# Side-chain swaps in a nanobody against a DUF4286 protein

The target is a DUF4286 domain-containing protein from Bacteroidota: MIIYNVTVKVESDIADEWVSWMKKEHMPDLMTTGLFTDSRLCRLLEQDELEGRTYVAQYFCNSIDDYNRYISDHAQGMRDKGFARFGNKFIAFRTIMEIE

The starting binder is a nanobody: QVQLVESGGGLVQAGGSLRLSCAASGNISDVKYMGWYRQTPGSQRELVATINMGGGASAGNTNYVDSVKGRFTISGDNAKNTVYLQMSSLKPEDTAVYYCNLLMEDESTGILKNYWGQGTQVTVSS

The predicted pose of the binder on its target:
């Protein structure tokens, strides 16, 4: 089981709108690729929030091949949508993890 | 538990039509999308069509893979948690196992999850 882990720092003035967009539009869009089994959005606690809130979106894949397919076929389009909607008001850091 | 029951597959001649249906039952909560995906042996499952089964301004919005646009129509019945795929002008390349999909958010945990049916075979002969 693979986790595509996206840590996002979001400027406070757009954070509520960004969370709503993530839950109603963006995360469902990734899920409709059929490459992820589950996803969830968390707020990262115990962080310095002076320059924004930190969230973590996790997308679960059955295999590294499903993740590689997402990166190859969908990821750029999904990143473009986020940039088109919010510009530089959020920053993402991406990691890939395997469940031991 | 959530269960998806598909029906309507079968053998049809090229140019013909089929109507697939899929009903979701069990512990159904915040349904976001229902849809149809298809798979041929040796290939990955691909999106065919989705429909927004949720609320809000995007309710009822549909999406199709380019190869079926104008030939397939997806529709939903929120009261029955049921999705339909009307397939027309069928081609041999439409031959696949068609899987029903439900995308649902668990209200208690906030986890967004894909559920899958067992699949129904569609075979289009020339």
């Amino acid at each position: 089981m693979i986790i595509y882990n996206v840590t996002v720092k979001v400027e406070s003035d757009i954070a509520d709108e960004w969370v709503s967009w993530m839950k109603k539009e963006h995360m469902p869009d990734l899920m409709t690729t059929g490459l992820f089994t589950d996803s969830r959005l968390c707020r990262l606690l115990e962080q310095d929030e002076l320059e924004g809130r930190t969230y973590v979106a996790q997308y679960f894949c059955n295999s590294i091949d499903d993740y590689n397919r997402y990166i190859s076929d969908h990821a750029q389009g999904m990143r473009d949508k986020g940039f088109a909607r919010f510009g530089n008001k959020f920053i993402a850091f991406r990691t890939i993890m395997e469940i031991e | 538990q959530v269960q998806l029951v598909e029906s309507g597959g079968g053998l049809v001649q090229a140019g013909g039509s089929l109507r697939l249906s899929c009903a979701a039952s069990g512990n159904i909560s915040d349904v976001k999308y229902m849809g149809w995906y298809r798979q041929t042996p040796g290939s990955q499952r691909e999106l065919v069509a989705t429909i927004n089964m949720g609320g809000g301004a995007s309710a009822g919005n549909t999406n199709y893979v380019d190869s079926v646009k104008g030939r397939f129509t997806i529709s939903g019945d929120n009261a029955k948690n049921t999705v339909y795929l009307q397939m027309s002008s069928l081609k041999p390349e439409d031959t696949a196992v068609y899987y029903c999909n439900l995308l649902m958010e668990d209200e208690s945990t906030g986890i967004l999850k894909n559920y899958w049916g067992q699949g129904t075979q569609v075979t289009v002969s020339s």

The site combines a helical surface, from K23 to T32, with a loop carrying G34 and F36 and a strand running from T37 to R40. The nanobody covers it mainly with CDR3. Its L103 and L112 lie on the helix, while residues 111 to 114 follow the strand, pairing backbones at the target's S39 and T37. Nearby, the binder's E105 forms a salt bridge with the target's K23. From CDR1, Y33 rests on the helix, and the framework residues Y37, Q44 and W116 meet the target's T32, R69 and G34, respectively.

All structures and binding effects described here are computed, and none has been measured. Residues are numbered sequentially along each chain, without an antibody numbering scheme. Swaps are always in the binder, and each variant is compared with the reference, the best design up to that point.

## L103E and L112I

Both CDR3 leucines lie against the target's P28 and M31. L112 also reaches M27 and makes a backbone hydrogen bond with S39. Swapping them for glutamate and isoleucine brings a large predicted loss, and the starting design remains the reference. The variant has no reliable binding pose. A charge beside proline and methionine could be costly, as could the altered branching at 112.

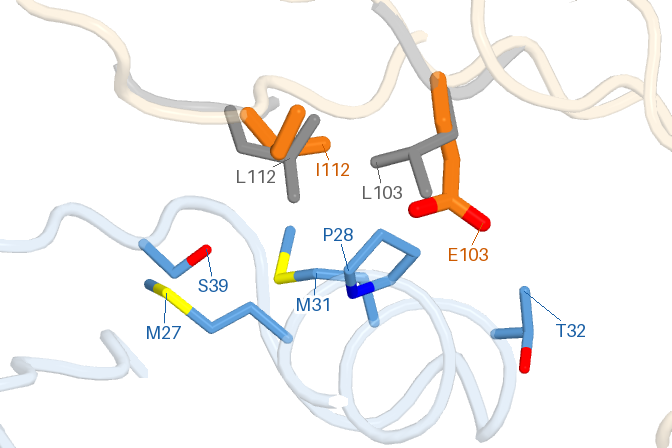
L103E and L112I are overlaid on the earlier pose near target M27, P28 and M31, with old side chains gray, new ones orange and target residues blue. Here and below, any dashes link polar atoms that lie close in one sampled model; only those that persist from model to model count as bonds in the text.

## K113L

K113, in CDR3, lies against D38 on the target strand. With leucine here, the nanobody is expected to be a much weaker binder, so lysine stays. Again the model cannot settle on a pose. Leucine offers an aspartate neither charge nor hydrogen bonds, which suggests that this position needs a polar side chain.

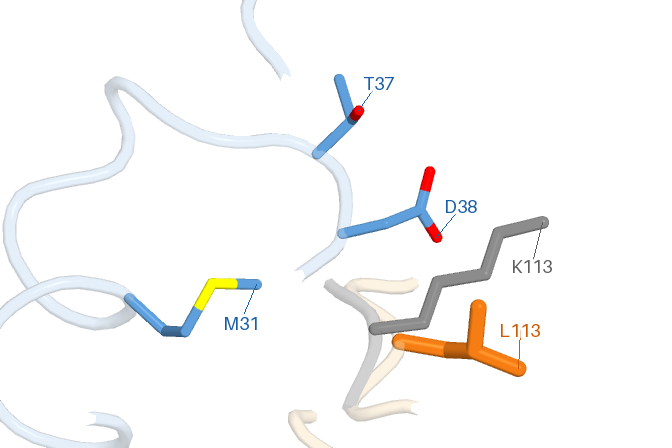
K113L is overlaid on the earlier pose beside target M31, T37 and D38.

## K113H

The same lysine, still resting on the target's D38, now becomes histidine. The predicted effect is positive, and this variant becomes the reference. H113 keeps the packing and adds hydrogen bonds to D38 and to the backbone of T37. These apparently outweigh the disappearance of the salt bridge between the binder's E105 and the target's K23.

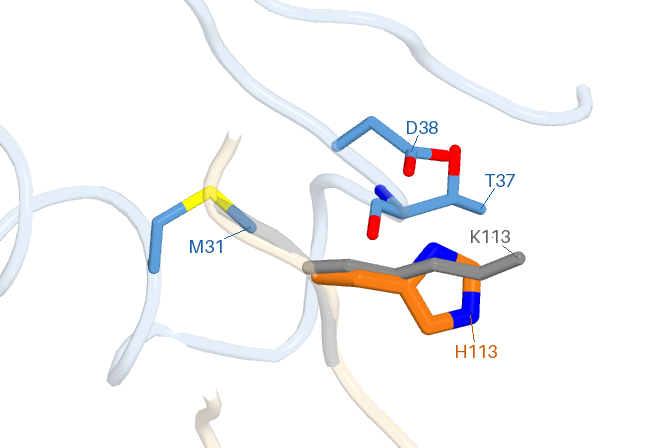
K113H is shown with target M31, T37 and D38.

## I111V

In this reference, I111 of CDR3 only brushes the target's D38, S39 and R40. Shortening it to valine leaves predicted binding essentially unchanged, and isoleucine is retained. Valine grazes the same residues, so the missing methyl group was probably doing little.

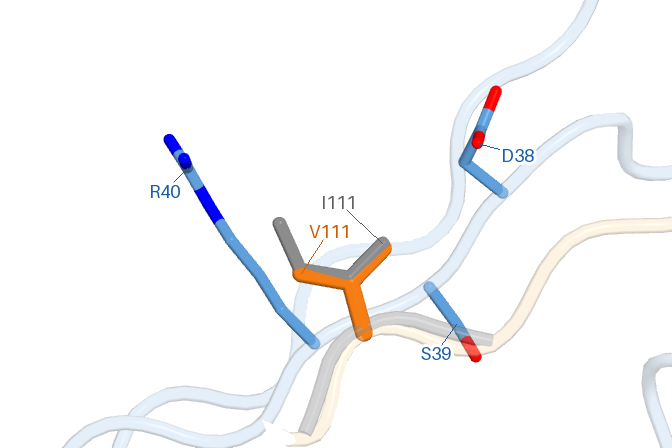
I111V is shown beside target D38, S39 and R40.

## L103M and L112K

The leucines covering the target's P28 and M31, and in the case of L112 also M27, become methionine and lysine. The result is a far poorer predicted binder and is set aside. No convincing pose emerges. A lysine charge on this nonpolar patch is the more obvious suspect, although the methionine may contribute.

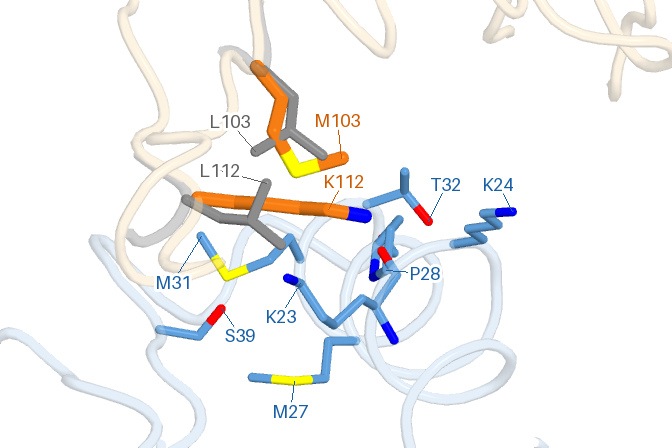
L103M and L112K are overlaid on the earlier pose near target M27, P28 and M31.

## I111Y

Tyrosine replaces the isoleucine that skims the target strand from D38 to R40. The predicted effect is strongly negative, and I111 stays. Yet the ring packs against the target's D38, R40 and F60, and the new residue hydrogen-bonds to R40. These contacts do not explain the loss, a reminder that touching more of the target need not improve a design.

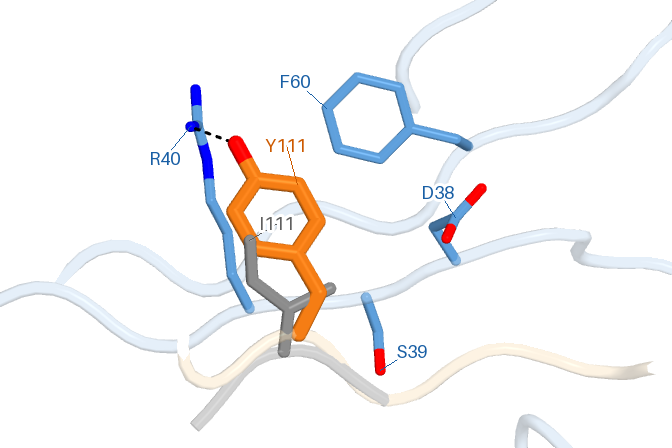
I111Y is shown with target D38, S39, R40 and F60.

## L103F and L112I

Phenylalanine and isoleucine now replace the leucines over the target's M27, P28 and M31. This variant is expected to be a much weaker binder and is dropped. It has no dependable pose even though both side chains remain hydrophobic, so shape probably matters as well as polarity. L112I is shared with the first variant, but neither tests it alone.

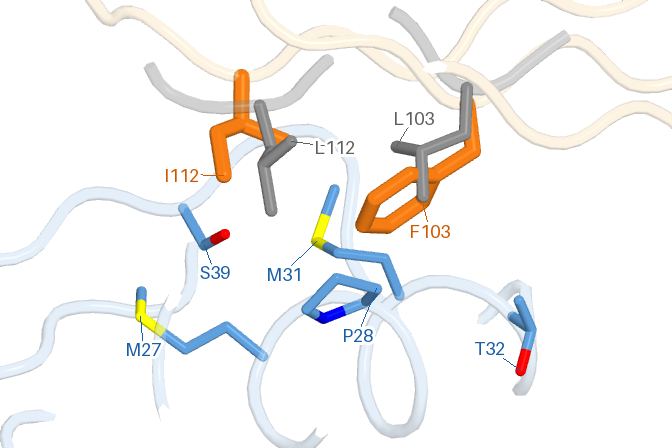
L103F and L112I are overlaid on the earlier pose near target M27, P28, M31 and T32.

## L103I and H113R

L103 sits on the target's P28 and M31, while H113 hydrogen-bonds to D38 and the T37 backbone. Swapping them for isoleucine and arginine gives a predicted gain, and both go into the new reference.

I103 now packs on the target's M31 and T32, and R113 forms a salt bridge with D38. Elsewhere, the binder's K32 settles against P28, its T50 meets the target's T32, and its E105 regains the bridge to K23. Arginine is a natural partner for a carboxylate, and isoleucine may let the binder sit more snugly on the helix, but their shares of the gain cannot be separated.

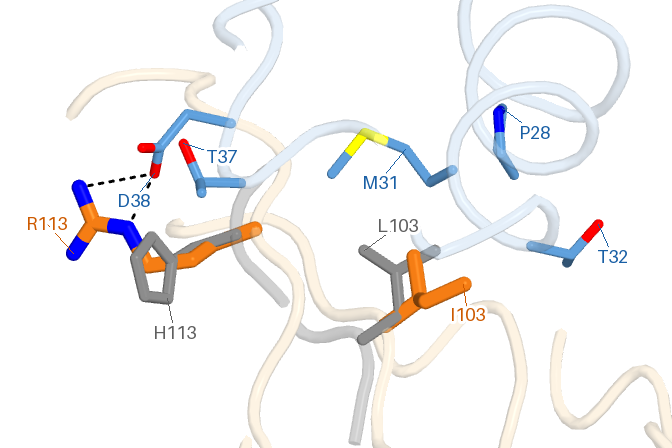
L103I and H113R are shown with target P28, M31, T32, T37 and D38.

## S58N

S58, in CDR2, makes only glancing contact with E25 on the target helix. Asparagine has a neutral predicted effect and is not adopted. It hardly reaches E25 either, presumably being too short to engage the carboxylate.

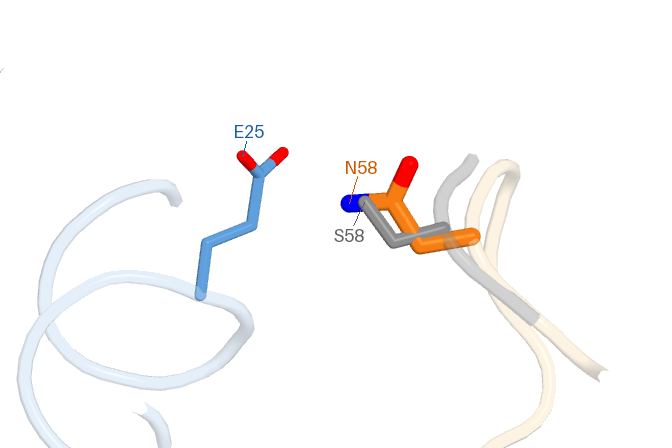
S58N is shown near target E25.

## K32L and I111F

The binder's K32, in CDR1, rests on the target's P28, and I111 now packs on D38. Leucine and phenylalanine at these positions make a poorer predicted binder, so the reference stands. L32 keeps the proline contact and F111 covers D38 and R40, but the binder's E105 loses its salt bridge to K23. Together with I111Y, this hints that a ring at 111 is unwelcome, though K32L may share the blame.

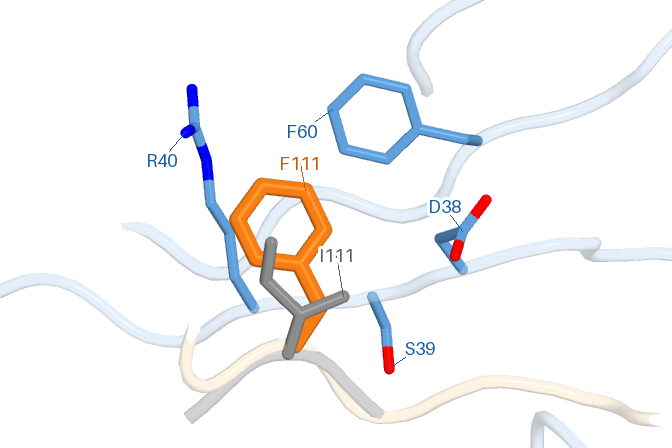
I111F is shown with target D38, S39, R40 and F60.

## K32R and S58R

Arginines replace the binder's K32, which lies on the target's P28, and S58, at the fringe of E25. There is no clear predicted gain or loss, and neither swap is carried forward. R32 stays on P28 and adds a hydrogen bond to the target's K23 backbone. R58 packs on E25 and forms salt bridges with both E25 and the target's D29. The chemistry looks complementary, and the contacts leave the flat result unexplained.

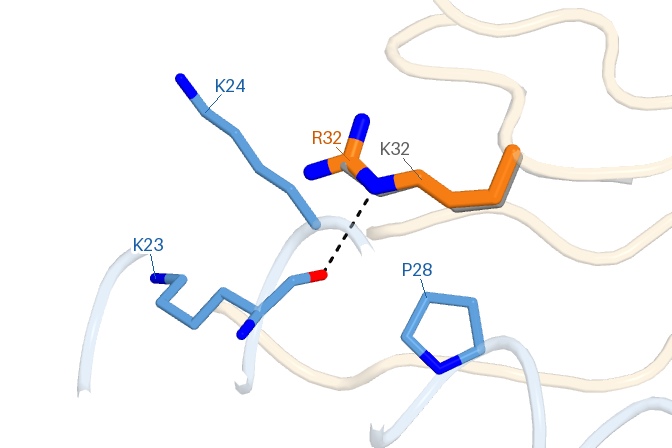
K32R is shown with target K23, K24 and P28.

## L112G and R113G

L112 covers the target's M27, P28 and M31, and R113 pairs with D38. Turning both into glycine causes a large predicted loss, and the variant is discarded. It has no well-defined pose. Removing these side chains takes away nonpolar packing and a salt bridge together, and probably loosens the backbone that pairs with the target strand.

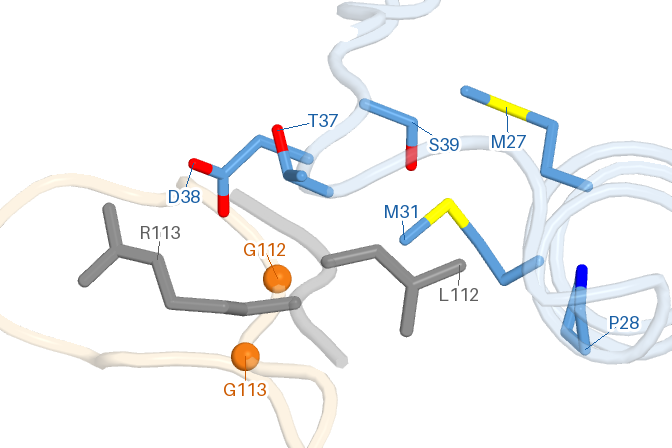
L112G and R113G are shown with target M27, P28, M31, T37, D38 and S39.

## Y33S and T50S

The binder's Y33 packs on the target's P28 and T32, and T50 of CDR2 also meets that threonine. With serine at both positions, the predicted effect is sharply negative, so the original residues stay. The serines scarcely reach the target's T32, and the binder's W116 loses contact with G34. They seem too small to cover the helix, though the effect of each is not isolated.

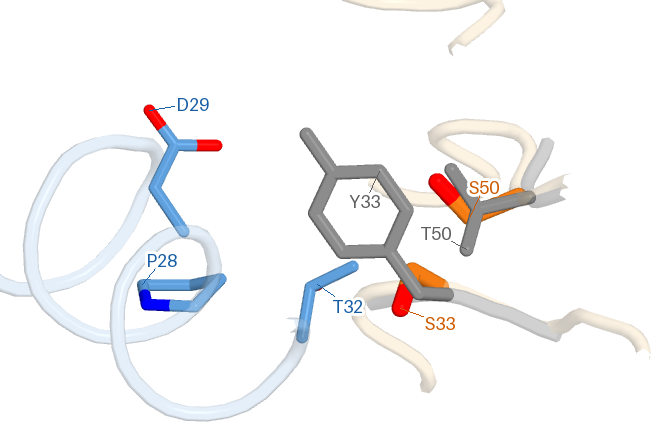
Y33S and T50S are shown with target P28, D29 and T32.

## S29D and S58R

The binder's S29, in CDR1, has no consistent target contact, and S58 only grazes the target's E25. With aspartate and arginine in their places, the design is expected to be a stronger binder and becomes the reference.

R58 again lies along the target's E25 and bridges to both E25 and D29. The binder's new D29 makes no lasting contact, and I111 eases off the target's D38. The salt bridges are an appealing explanation, but they also formed alongside K32R without a net benefit. Either K32R offset their value or S29D helps indirectly, so the credit belongs to the pair.

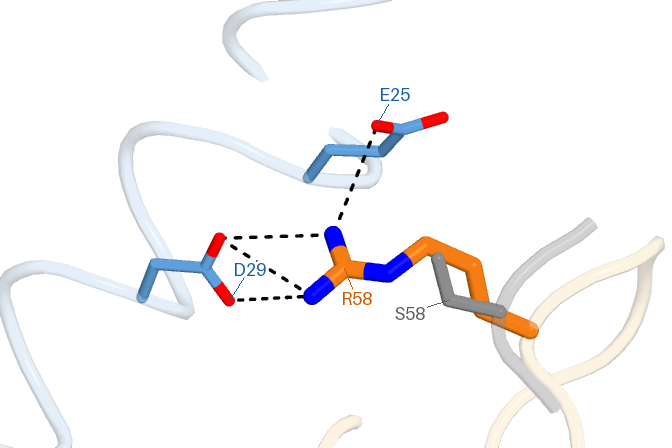
S58R is shown with target E25 and D29.

## R58K and N114Y

R58 bridges the target's E25 and D29. N114, in CDR3, packs on M31, hydrogen-bonds to the backbones of M31 and F36, and pairs its own backbone with T37. Lysine and tyrosine at these positions give a far poorer predicted binder, and the reference is kept.

The nanobody adopts a different pose. K58 has no stable contact, while Y114 lies on the target's P28 and M31 and hydrogen-bonds to the K23 backbone. Tyrosine probably cannot fit where the small amide linked the helix and loop, so lysine's own effect is hard to judge.

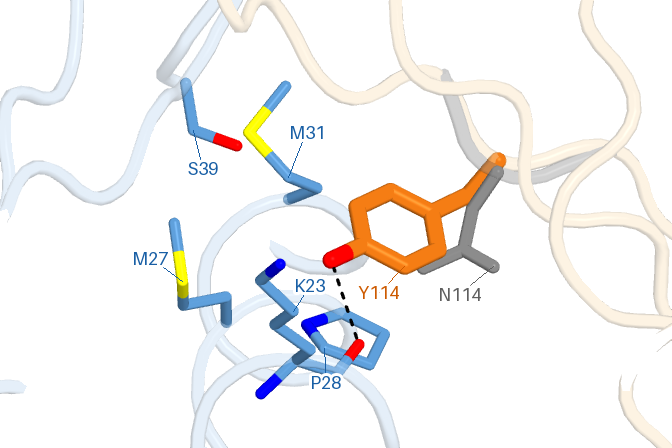
N114Y is shown near target K23, M27, P28 and M31, with the old binder overlaid on the new pose.

## Y33W

The binder's Y33 covers the target's P28 and T32 and, in this reference, hydrogen-bonds to the target's D29. Tryptophan makes about as good a predicted binder, and tyrosine is retained. W33 preserves the packing without that hydrogen bond, suggesting that a broad aromatic face matters more here than the hydroxyl.

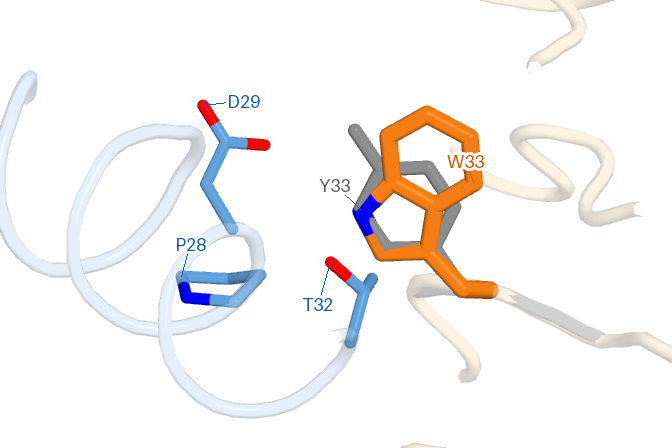
Y33W is shown with target P28, D29 and T32.

## G110S

G110, in CDR3, lightly touches the target's K23, S39 and R40. The predicted effect of serine is negligible, so glycine stays. S110 merely skims K23 and S39, while the neighboring I111 returns to pack on D38. This edge of the interface appears to have room for a small side chain without rewarding it.

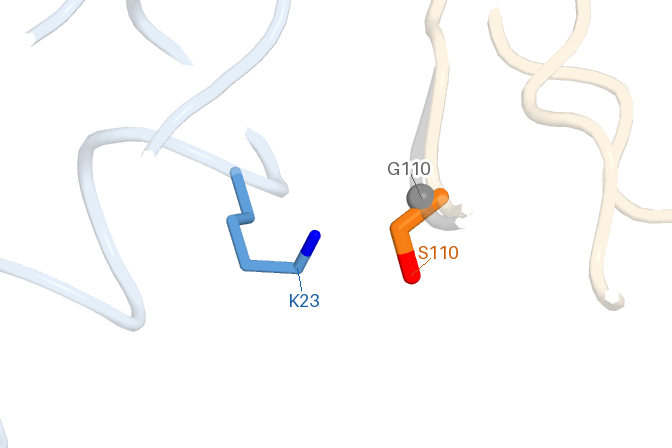
G110S is shown near target K23.

## L112I and N114K

L112 spans the target's M27, P28 and M31, while N114 touches M31 and hydrogen-bonds to its backbone and that of F36. Isoleucine and lysine bring a large predicted loss, and the reference is unchanged.

Both residues keep their backbone pairing with the target strand, but both lose M31. I112 retains M27 and P28, and K114 packs on T37 and hydrogen-bonds to the G34 and F36 backbones. The binder's Y37 also stops packing on the target's T32, and W116 leaves G34. Strand pairing alone seems insufficient when the fit around M31 is disturbed, whichever swap is responsible.

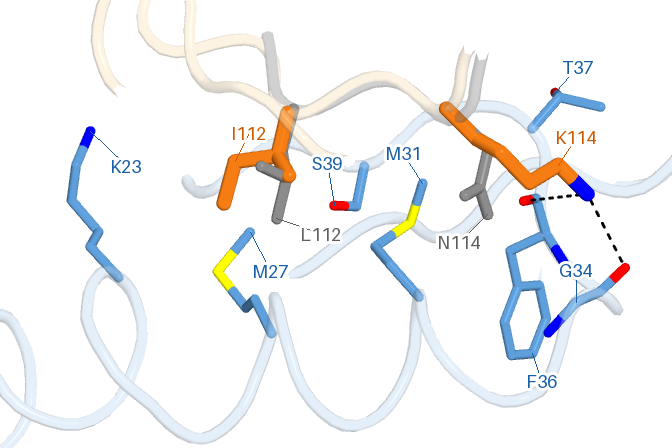
L112I and N114K are shown with target M27, M31, G34, F36, T37 and S39.

## The resulting design

The best design overall is the reference established by S29D and S58R: QVQLVESGGGLVQAGGSLRLSCAASGNIDDVKYMGWYRQTPGSQRELVATINMGGGARAGNTNYVDSVKGRFTISGDNAKNTVYLQMSSLKPEDTAVYYCNLIMEDESTGILRNYWGQGTQVTVSS

It differs from the start by S29D, S58R, L103I and K113R, the last reached through histidine. Its interface is modelled with confidence, and it is expected to be a much stronger binder than the starting nanobody.

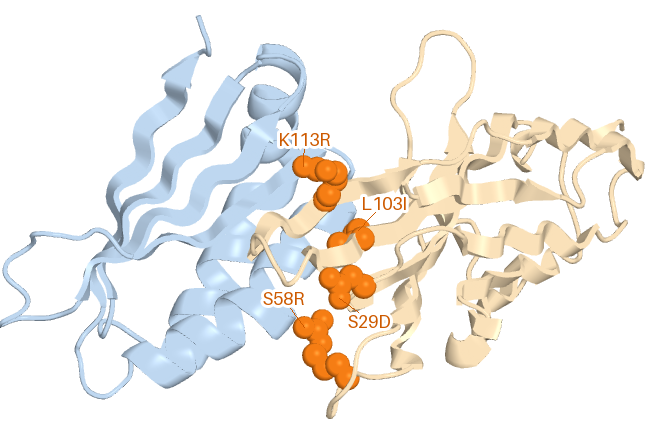
The final complex has the target in pale blue and the binder in pale orange, with side chains that differ from the start as orange spheres.

## What this target wants from a binder

The predictions favor close nonpolar cover over the target's M27, P28, M31 and T32. On the binder, that means leucine at 112, isoleucine or leucine at 103, and tyrosine or tryptophan at 33, supported by Y37 and T50. They also favor a CDR3 backbone paired with the target's T37 and S39, with the compact amide of N114 reaching the M31 and F36 backbones. Every variant altering L112 or N114 is a much poorer predicted binder, although each carries a second swap.

Around this core, the target's acidic residues suit polar or positive partners. Binder position 113 does well with histidine or arginine facing D38. Arginine at 58 reaches the target's E25 and D29, though its predicted gain appears only together with S29D.

The predictions argue against leucine at 113 and tyrosine at 111. Less directly, they discourage phenylalanine at 111, charges at 103 or 112, longer side chains at 114, and shrinking the residues that cover the helix. Small changes at 110 and 111 appear tolerated but offer little.